Student: The target is a Mutator family transposase from Actinomycetes, possibly just one domain of it.

Target sequence: MLTVVGADGITPNGALIDEIVREGARRMLAAALEAEVDAYLAQLADQRDEHGRRLVVRNGYHAERAVATAAGPVAVKAPRVNDKRVEPDTGERKRFSSAILGA

Starting binder: SLKERLKRMEKVIKRIRKKSPKVANKFSKALSYFKDLVEFLEESGVSEEVLEEVEENAEEFFDEFEEELEKILKELEQ

The predicted pose of the binder on its target:
């Protein structure tokens, strides 16, 4: 339940509004990170090992971190991706890198 | 869409401003933060489908926020 007004029930409280905005931003950012990972996994669903198992899967979440946004810092837990693919030329493991969170 | 939702909220805020510029300014600042976040996501290169999923996942939050805006408007117009 959102409450944007103070004790008089009419006058908006600036601190309450700030907290509500931060929660909305958190929900939006969290949803974007989930959707980004879902798209990454969907694009690579056909990448499978010799036993038919997917090479790219979800693996829980990273620890909570603050993400700098135009609305200020927002705490989120980014989904973790386990990507077992390797670069054929270098032998290095491929990695998911969030466009939203950057390098 | 999230952008259409933000536009509806702007219209409500415009009506609030006719009665109370101070209240409207507080909500305009809040709306500006949400607009800036949408712009941040767009500049990150996320697809329109991702933005639509963001709106779907935050739908209940924004519905409640719009309801609070409408309540405040009704109180001010009485």
């Amino acid at each position: 339940m959102l409450t944007v007004v103070g004790a008089d029930g009419i006058t908006p409280n600036g601190a309450l509004i700030d907290e509500i905005v931060r929660e909305g931003a958190r929900r939006m950012l969290a949803a974007a990170l989930e959707a980004e990972v879902d798209a990454y996994l969907a694009q690579l669903a056909d990448q499978r090992d010799e036993h038919g198992r997917r090479l790219v899967v979800r693996n829980g979440y990273h620890a909570e971190r603050a993400v700098a946004t135009a609305a200020g810092p927002v705490a989120v837990k980014a989904p973790r991706v386990n990507d077992k693919r390797v670069e054929p030329d270098t032998g290095e493991r491929k990695r998911f890198s969030s466009a939203i969170l950057g390098a | 869409s999230l952008k259409e939702r933000l536009k509806r909220m702007e219209k409500v805020i415009k009506r609030i401003r006719k009665k109370s510029p101070k209240v409207a300014n507080k909500f305009s600042k809040a709306l500006s933060y949400f607009k800036d976040l949408v712009e941040f996501l767009e500049e990150s290169g996320v697809s329109e489908e991702v933005l639509e999923e963001v709106e779907e996942n935050a739908e209940e939050f924004f519905d409640e926020f719009e309801e609070e805006l409408e309540k405040i408007l009704k109180e001010l117009e009485q």

How does this design sit?

Tutor: All structures and outcomes here are computed predictions, untested by experiment. The binder lays its second and third helices against a largely hydrophobic helical surface. From helix 2, F34 and L37 meet the target's M28 and its neighbours. From helix 3, V54 covers target M28, A31 and A32, while F61 lies over target L2, I20, G24 and R27. At one end, binder F40, L41 and V46 gather around target I100; at the other, V23 and F27 rest on the target's N-terminal stretch.

Student: The first round changes the binder by V23→A + F27→M. What happens?

Tutor: It is predicted to bind much worse. In the parent sequence, both helix 2 residues touch target P12, and F27 also reaches V4. The variant has no reliable placement, so lost hydrophobic bulk is only a possible cause. The starting design stays.

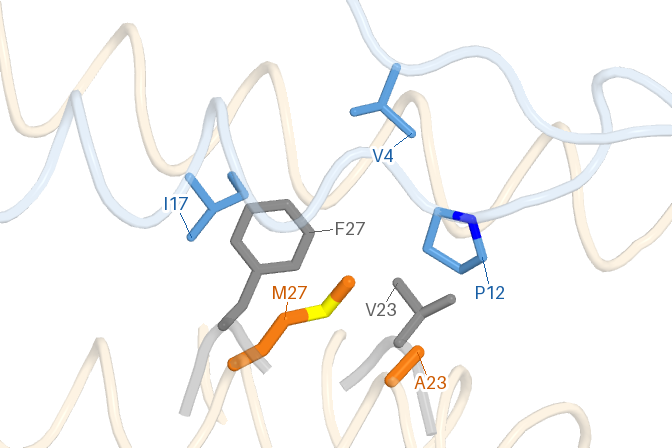
V23→A and F27→M near target V4, P12 and I17, with old side chains gray, new ones orange and target residues blue. In every panel, a dashed line is a polar contact in that particular model; the text follows the consensus of the predictions, so the two can differ.

Student: And F27→L + V54→L?

Tutor: This comes out far behind in the prediction and is dropped. Again the binder cannot be placed with confidence. Leucine removes the ring that meets target V4 and P12, and at 54 it adds bulk against target M28, A31 and A32. Either change could be responsible.

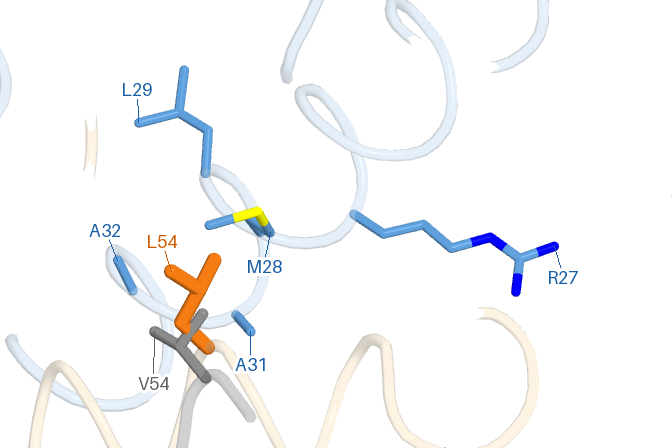
V54→L, laid onto the parent's pose, beside target R27, M28, L29, A31 and A32.

Student: What about K26→E + A58→M?

Tutor: The pair is predicted to bind much more tightly and becomes the parent sequence. On helix 3, A58 only grazes target M28, whereas methionine reaches G24, R27 and M28. Glycine has no side chain, so it plausibly leaves a hollow for methionine to fill. Meanwhile binder residue 26 trades target I17 for P12. The two contributions cannot be separated.

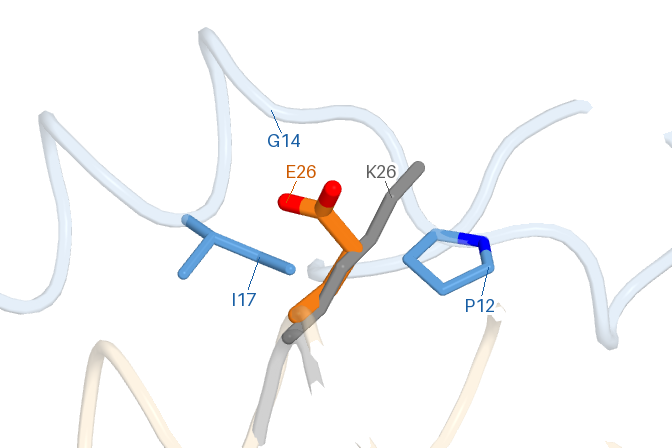
K26→E with target P12, G14 and I17.

Student: Next is V54→A.

Tutor: That is predicted to be neutral, and valine stays. Alanine still touches target A31 and A32, suggesting that a small side chain is enough opposite these small residues.

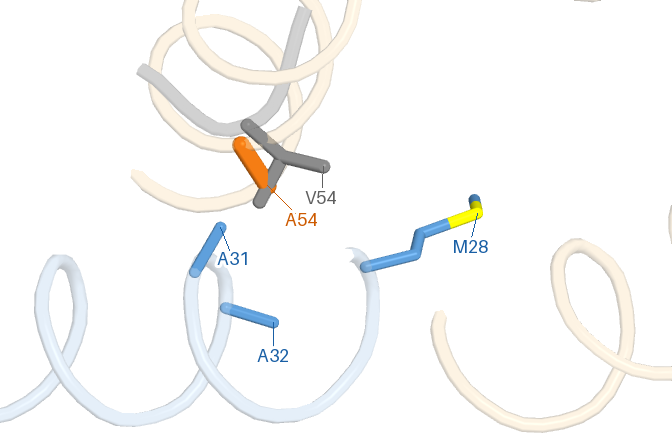
V54→A facing target M28, A31 and A32.

Student: How does F61→K + E64→R + E75→Q fare?

Tutor: It is predicted to bind far more weakly, so the parent sequence stands. F61 covers target L2, I20 and G24; lysine abandons them and puts a positive charge beside target R27. R64 loses the glutamate's hold on target M1 and L2, while Q75 keeps touching I10. Lost packing and repulsion at 61 are plausible causes, though not isolated.

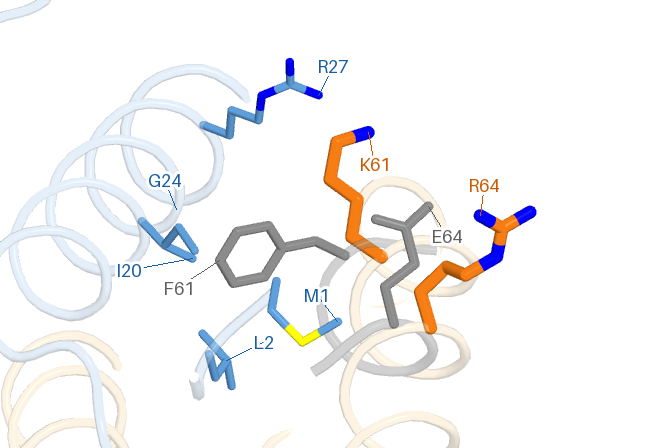
F61→K and E64→R near target M1, L2, I20, G24 and R27.

Student: And V46→A + M58→Q?

Tutor: The prediction puts it far behind, and it is discarded. In the binder's loop, A46 still meets target I100. Q58 keeps target R27 and M28 but lets go of G24. A polar amide may suit that hydrophobic hollow poorly, although the smaller loop residue could also matter.

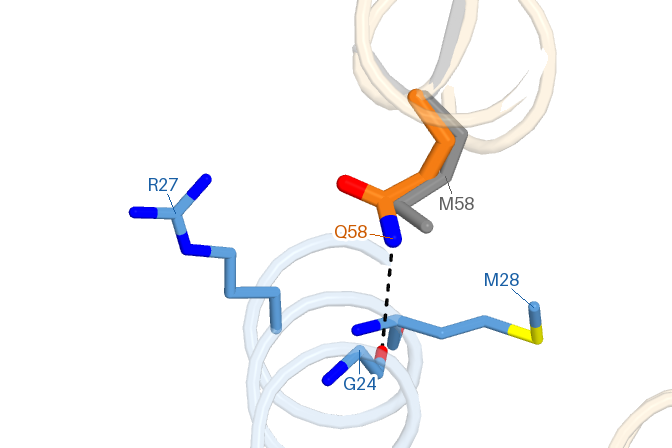
M58→Q beside target G24, R27 and M28.

Student: What does Y33→K do?

Tutor: It is predicted to bind better and is carried forward. The tyrosine on helix 2 lies against target V21, A70 and A71. Lysine keeps V21 and forms a salt bridge with target D18. Its hydrocarbon stem and charged tip suit a spot where a hydrophobic surface meets an acid, which probably outweighs the lost packing.

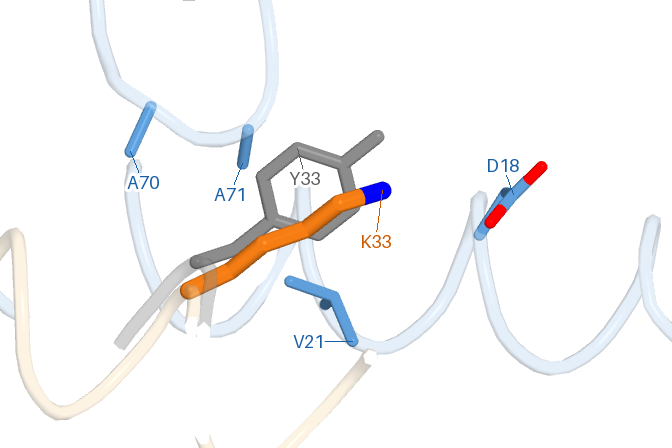
Y33→K among target D18, V21, A70 and A71.

Student: Then V50→I?

Tutor: Predicted binding is about the same, so valine remains. Isoleucine extends this helix 3 contact from target A35 to E36 and A39, but binder E53 now sits near the like-charged target D38. Touching more residues need not bring a gain.

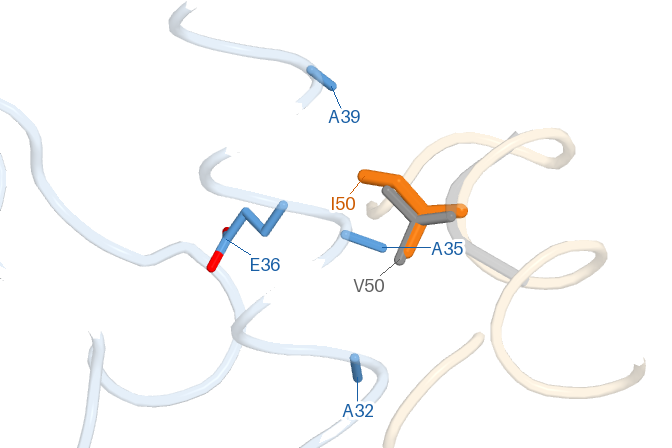
V50→I with target A32, A35, E36 and A39.

Student: What about S44→E + E68→Q?

Tutor: Together they are predicted to be deleterious, and neither is kept. S44, late in helix 2, rests on target I100, while glutamate only brushes A99 and I100. Q68 holds target V4 but loses L2. A charge beside I100 may be unwelcome, but both positions lose contact.

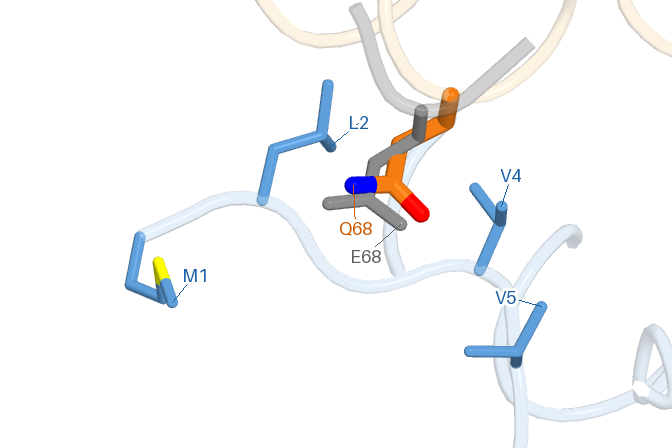
E68→Q near target M1, L2, V4 and V5.

Student: Now N57→F + F61→L + E64→D.

Tutor: This variant is predicted to bind much worse and is set aside. F57 adds target R27 to its contact with A31, but L61 retains only G24, giving up L2, I20 and R27. The shorter D64 loses target L2 and a hydrogen bond to the M1 backbone. Leucine may be too small to replace the ring at 61, though the other mutations confound that reading.

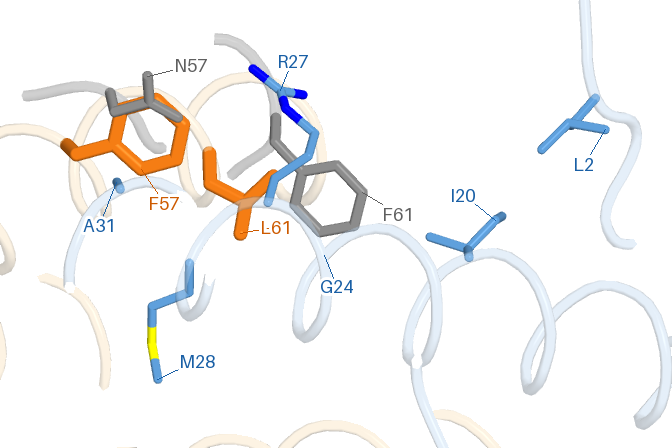
F61→L and N57→F with target L2, I20, G24, R27, M28 and A31.

Student: How about F40→Y + E68→Y?

Tutor: They come out level in the prediction, leaving the parent sequence unchanged. Y40 still sits on target I100 and gains a hydrogen bond to its backbone, while Y68 keeps target V4 and loses L2. The effects may cancel, or both may be small.

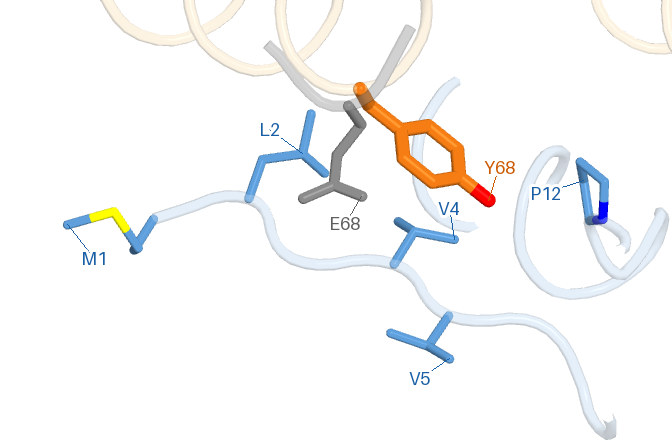
E68→Y beside target M1, L2, V4, V5 and P12.

Student: And A30→L + E53→I?

Tutor: The pair is predicted to bind more weakly and is not adopted. A30, on helix 2, scarcely reaches target I17 and V21, and leucine contacts both. Residue 53 meets target A35 either way. However, binder F27 loses target I17 and binder F65 loses target I20, so the added bulk may push neighbours away.

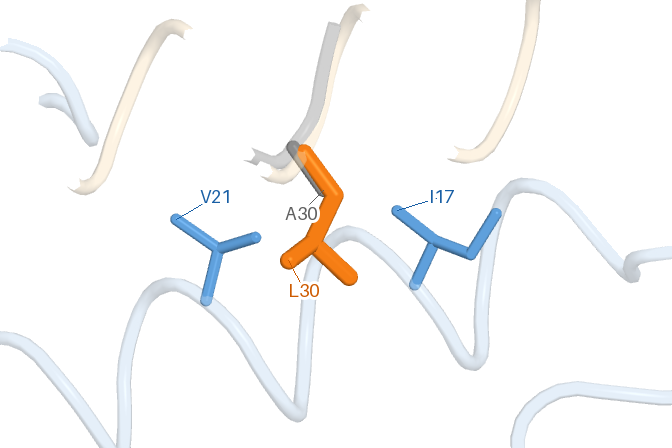
A30→L opposite target I17 and V21.

Student: What comes of A30→G + L37→F + N57→P?

Tutor: It comes out ahead in the prediction and is the new parent sequence. F37 keeps the leucine's contacts with target A25, M28 and T69 and adds L29, perhaps filling that hydrophobic patch more fully. P57 moves from target A31 to R27 and M28, while G30, like alanine, hardly touches anything. Binder contacts with target V4 and P12 fall away, suggesting a shifted pose. Glycine and proline usually destabilize helices, and no single mutation can take the credit.

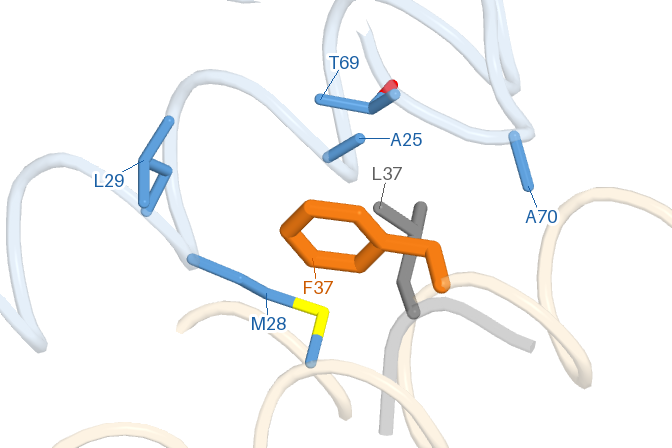
L37→F among target A25, M28, L29, T69 and A70.

Student: What about E68→Q alone on this parent sequence?

Tutor: It is predicted to be neutral, and glutamate stays. Binder residue 68 now lies on target L16 and I20, as does glutamine, so the charge seems unimportant here. The pose differs from the round with S44→E, so this does not settle that result.

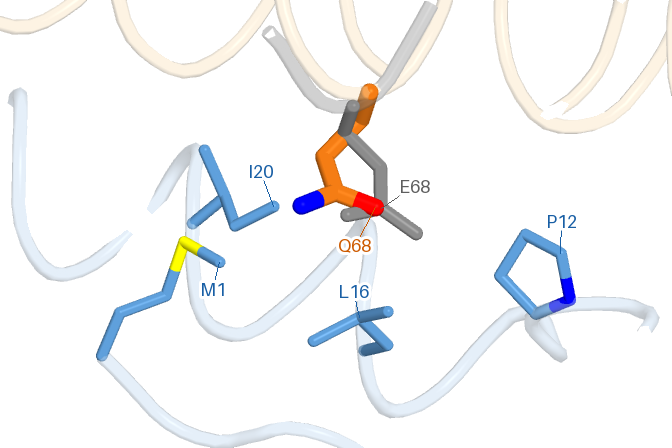
E68→Q near target M1, P12, L16 and I20.

Student: And E64→D + F65→Y + E68→A?

Tutor: Predicted binding hardly changes, and the parent sequence is retained. D64 loosens from target I20, A68 from L16 and I20, and Y65 moves from target V21 to I17 and I20. This end of helix 3 appears tolerant, unless the tyrosine compensates for the losses.

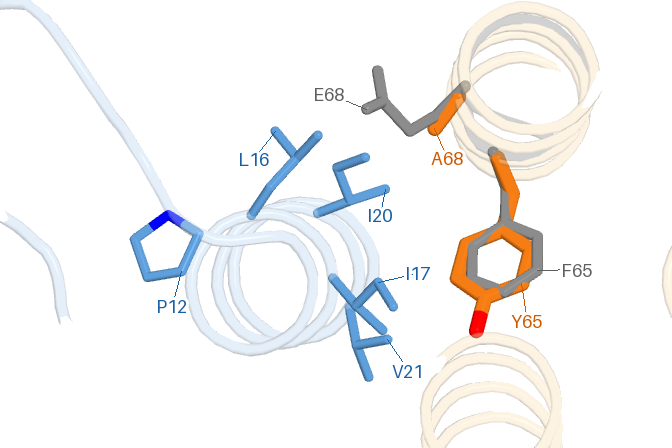
F65→Y and E68→A with target P12, L16, I17, I20 and V21.

Student: What happens with F27→Y + F34→H + F37→R?

Tutor: It is predicted to be strongly deleterious and is rejected. Y27 keeps target I17 and adds P12, but H34 loses target M28, and R37 loses A25, M28 and L29, holding only T69. Polar side chains probably suit this hydrophobic centre badly, although the three mutations are not tested separately.

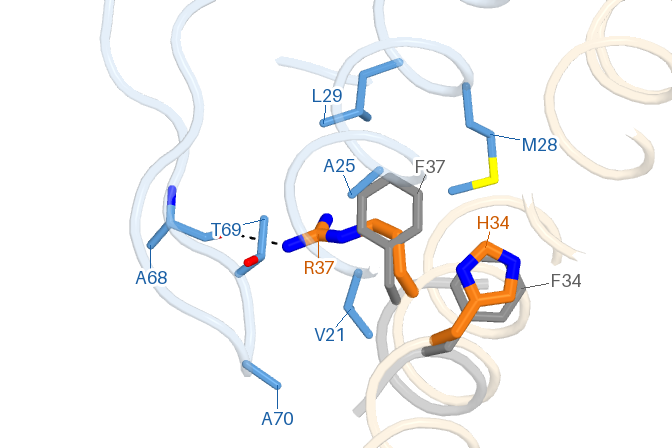
F37→R and F34→H near target V21, A25, M28, L29, A68, T69 and A70.

Student: Which design is best overall?

Tutor: The one carrying K26→E + A30→G + Y33→K + L37→F + N57→P + A58→M. It is predicted to bind much better than the start, with a confidently modelled interface.

Final binder: SLKERLKRMEKVIKRIRKKSPKVANEFSKGLSKFKDFVEFLEESGVSEEVLEEVEEPMEEFFDEFEEELEKILKELEQ

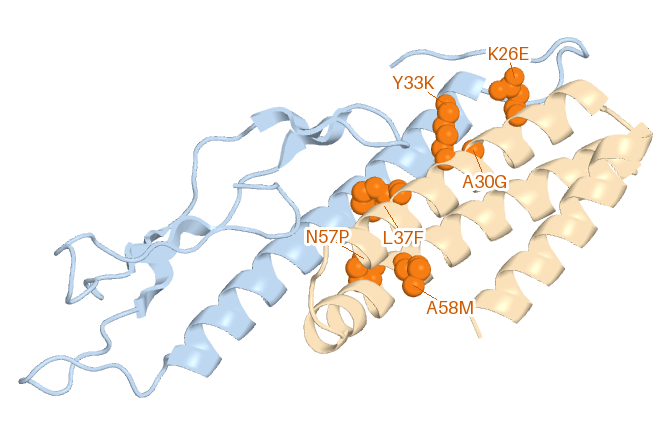
The final complex, with the target pale blue, the binder pale orange and side chains that differ from the start as orange spheres.

Student: So what does this target want from a binder?

Tutor: The predictions favor hydrophobic cover around target M28, supplied by binder F34, F37, L41, V54, P57 and M58. They favor an aromatic ring at binder 61, over target I20, V21 and G24, and keeping F40, S44 and V46 around target I100. Every variant replacing binder F27 falls far behind, though always alongside other mutations.

Charges fit at the margins: binder K33 pairs with target D18, and binder E60 with target R27. Of the favorable mutations, only Y33→K is tested alone. Small side chains seem to suit binder 30 and to suffice at 54, while 50 and 68 allow some variety.

The predictions argue against polar replacements at binder 34, 37, 58 and 61, a positive charge next to target R27, and possibly bulk at binder 30 or an acid at 44. Those warnings are inferences from combined mutations.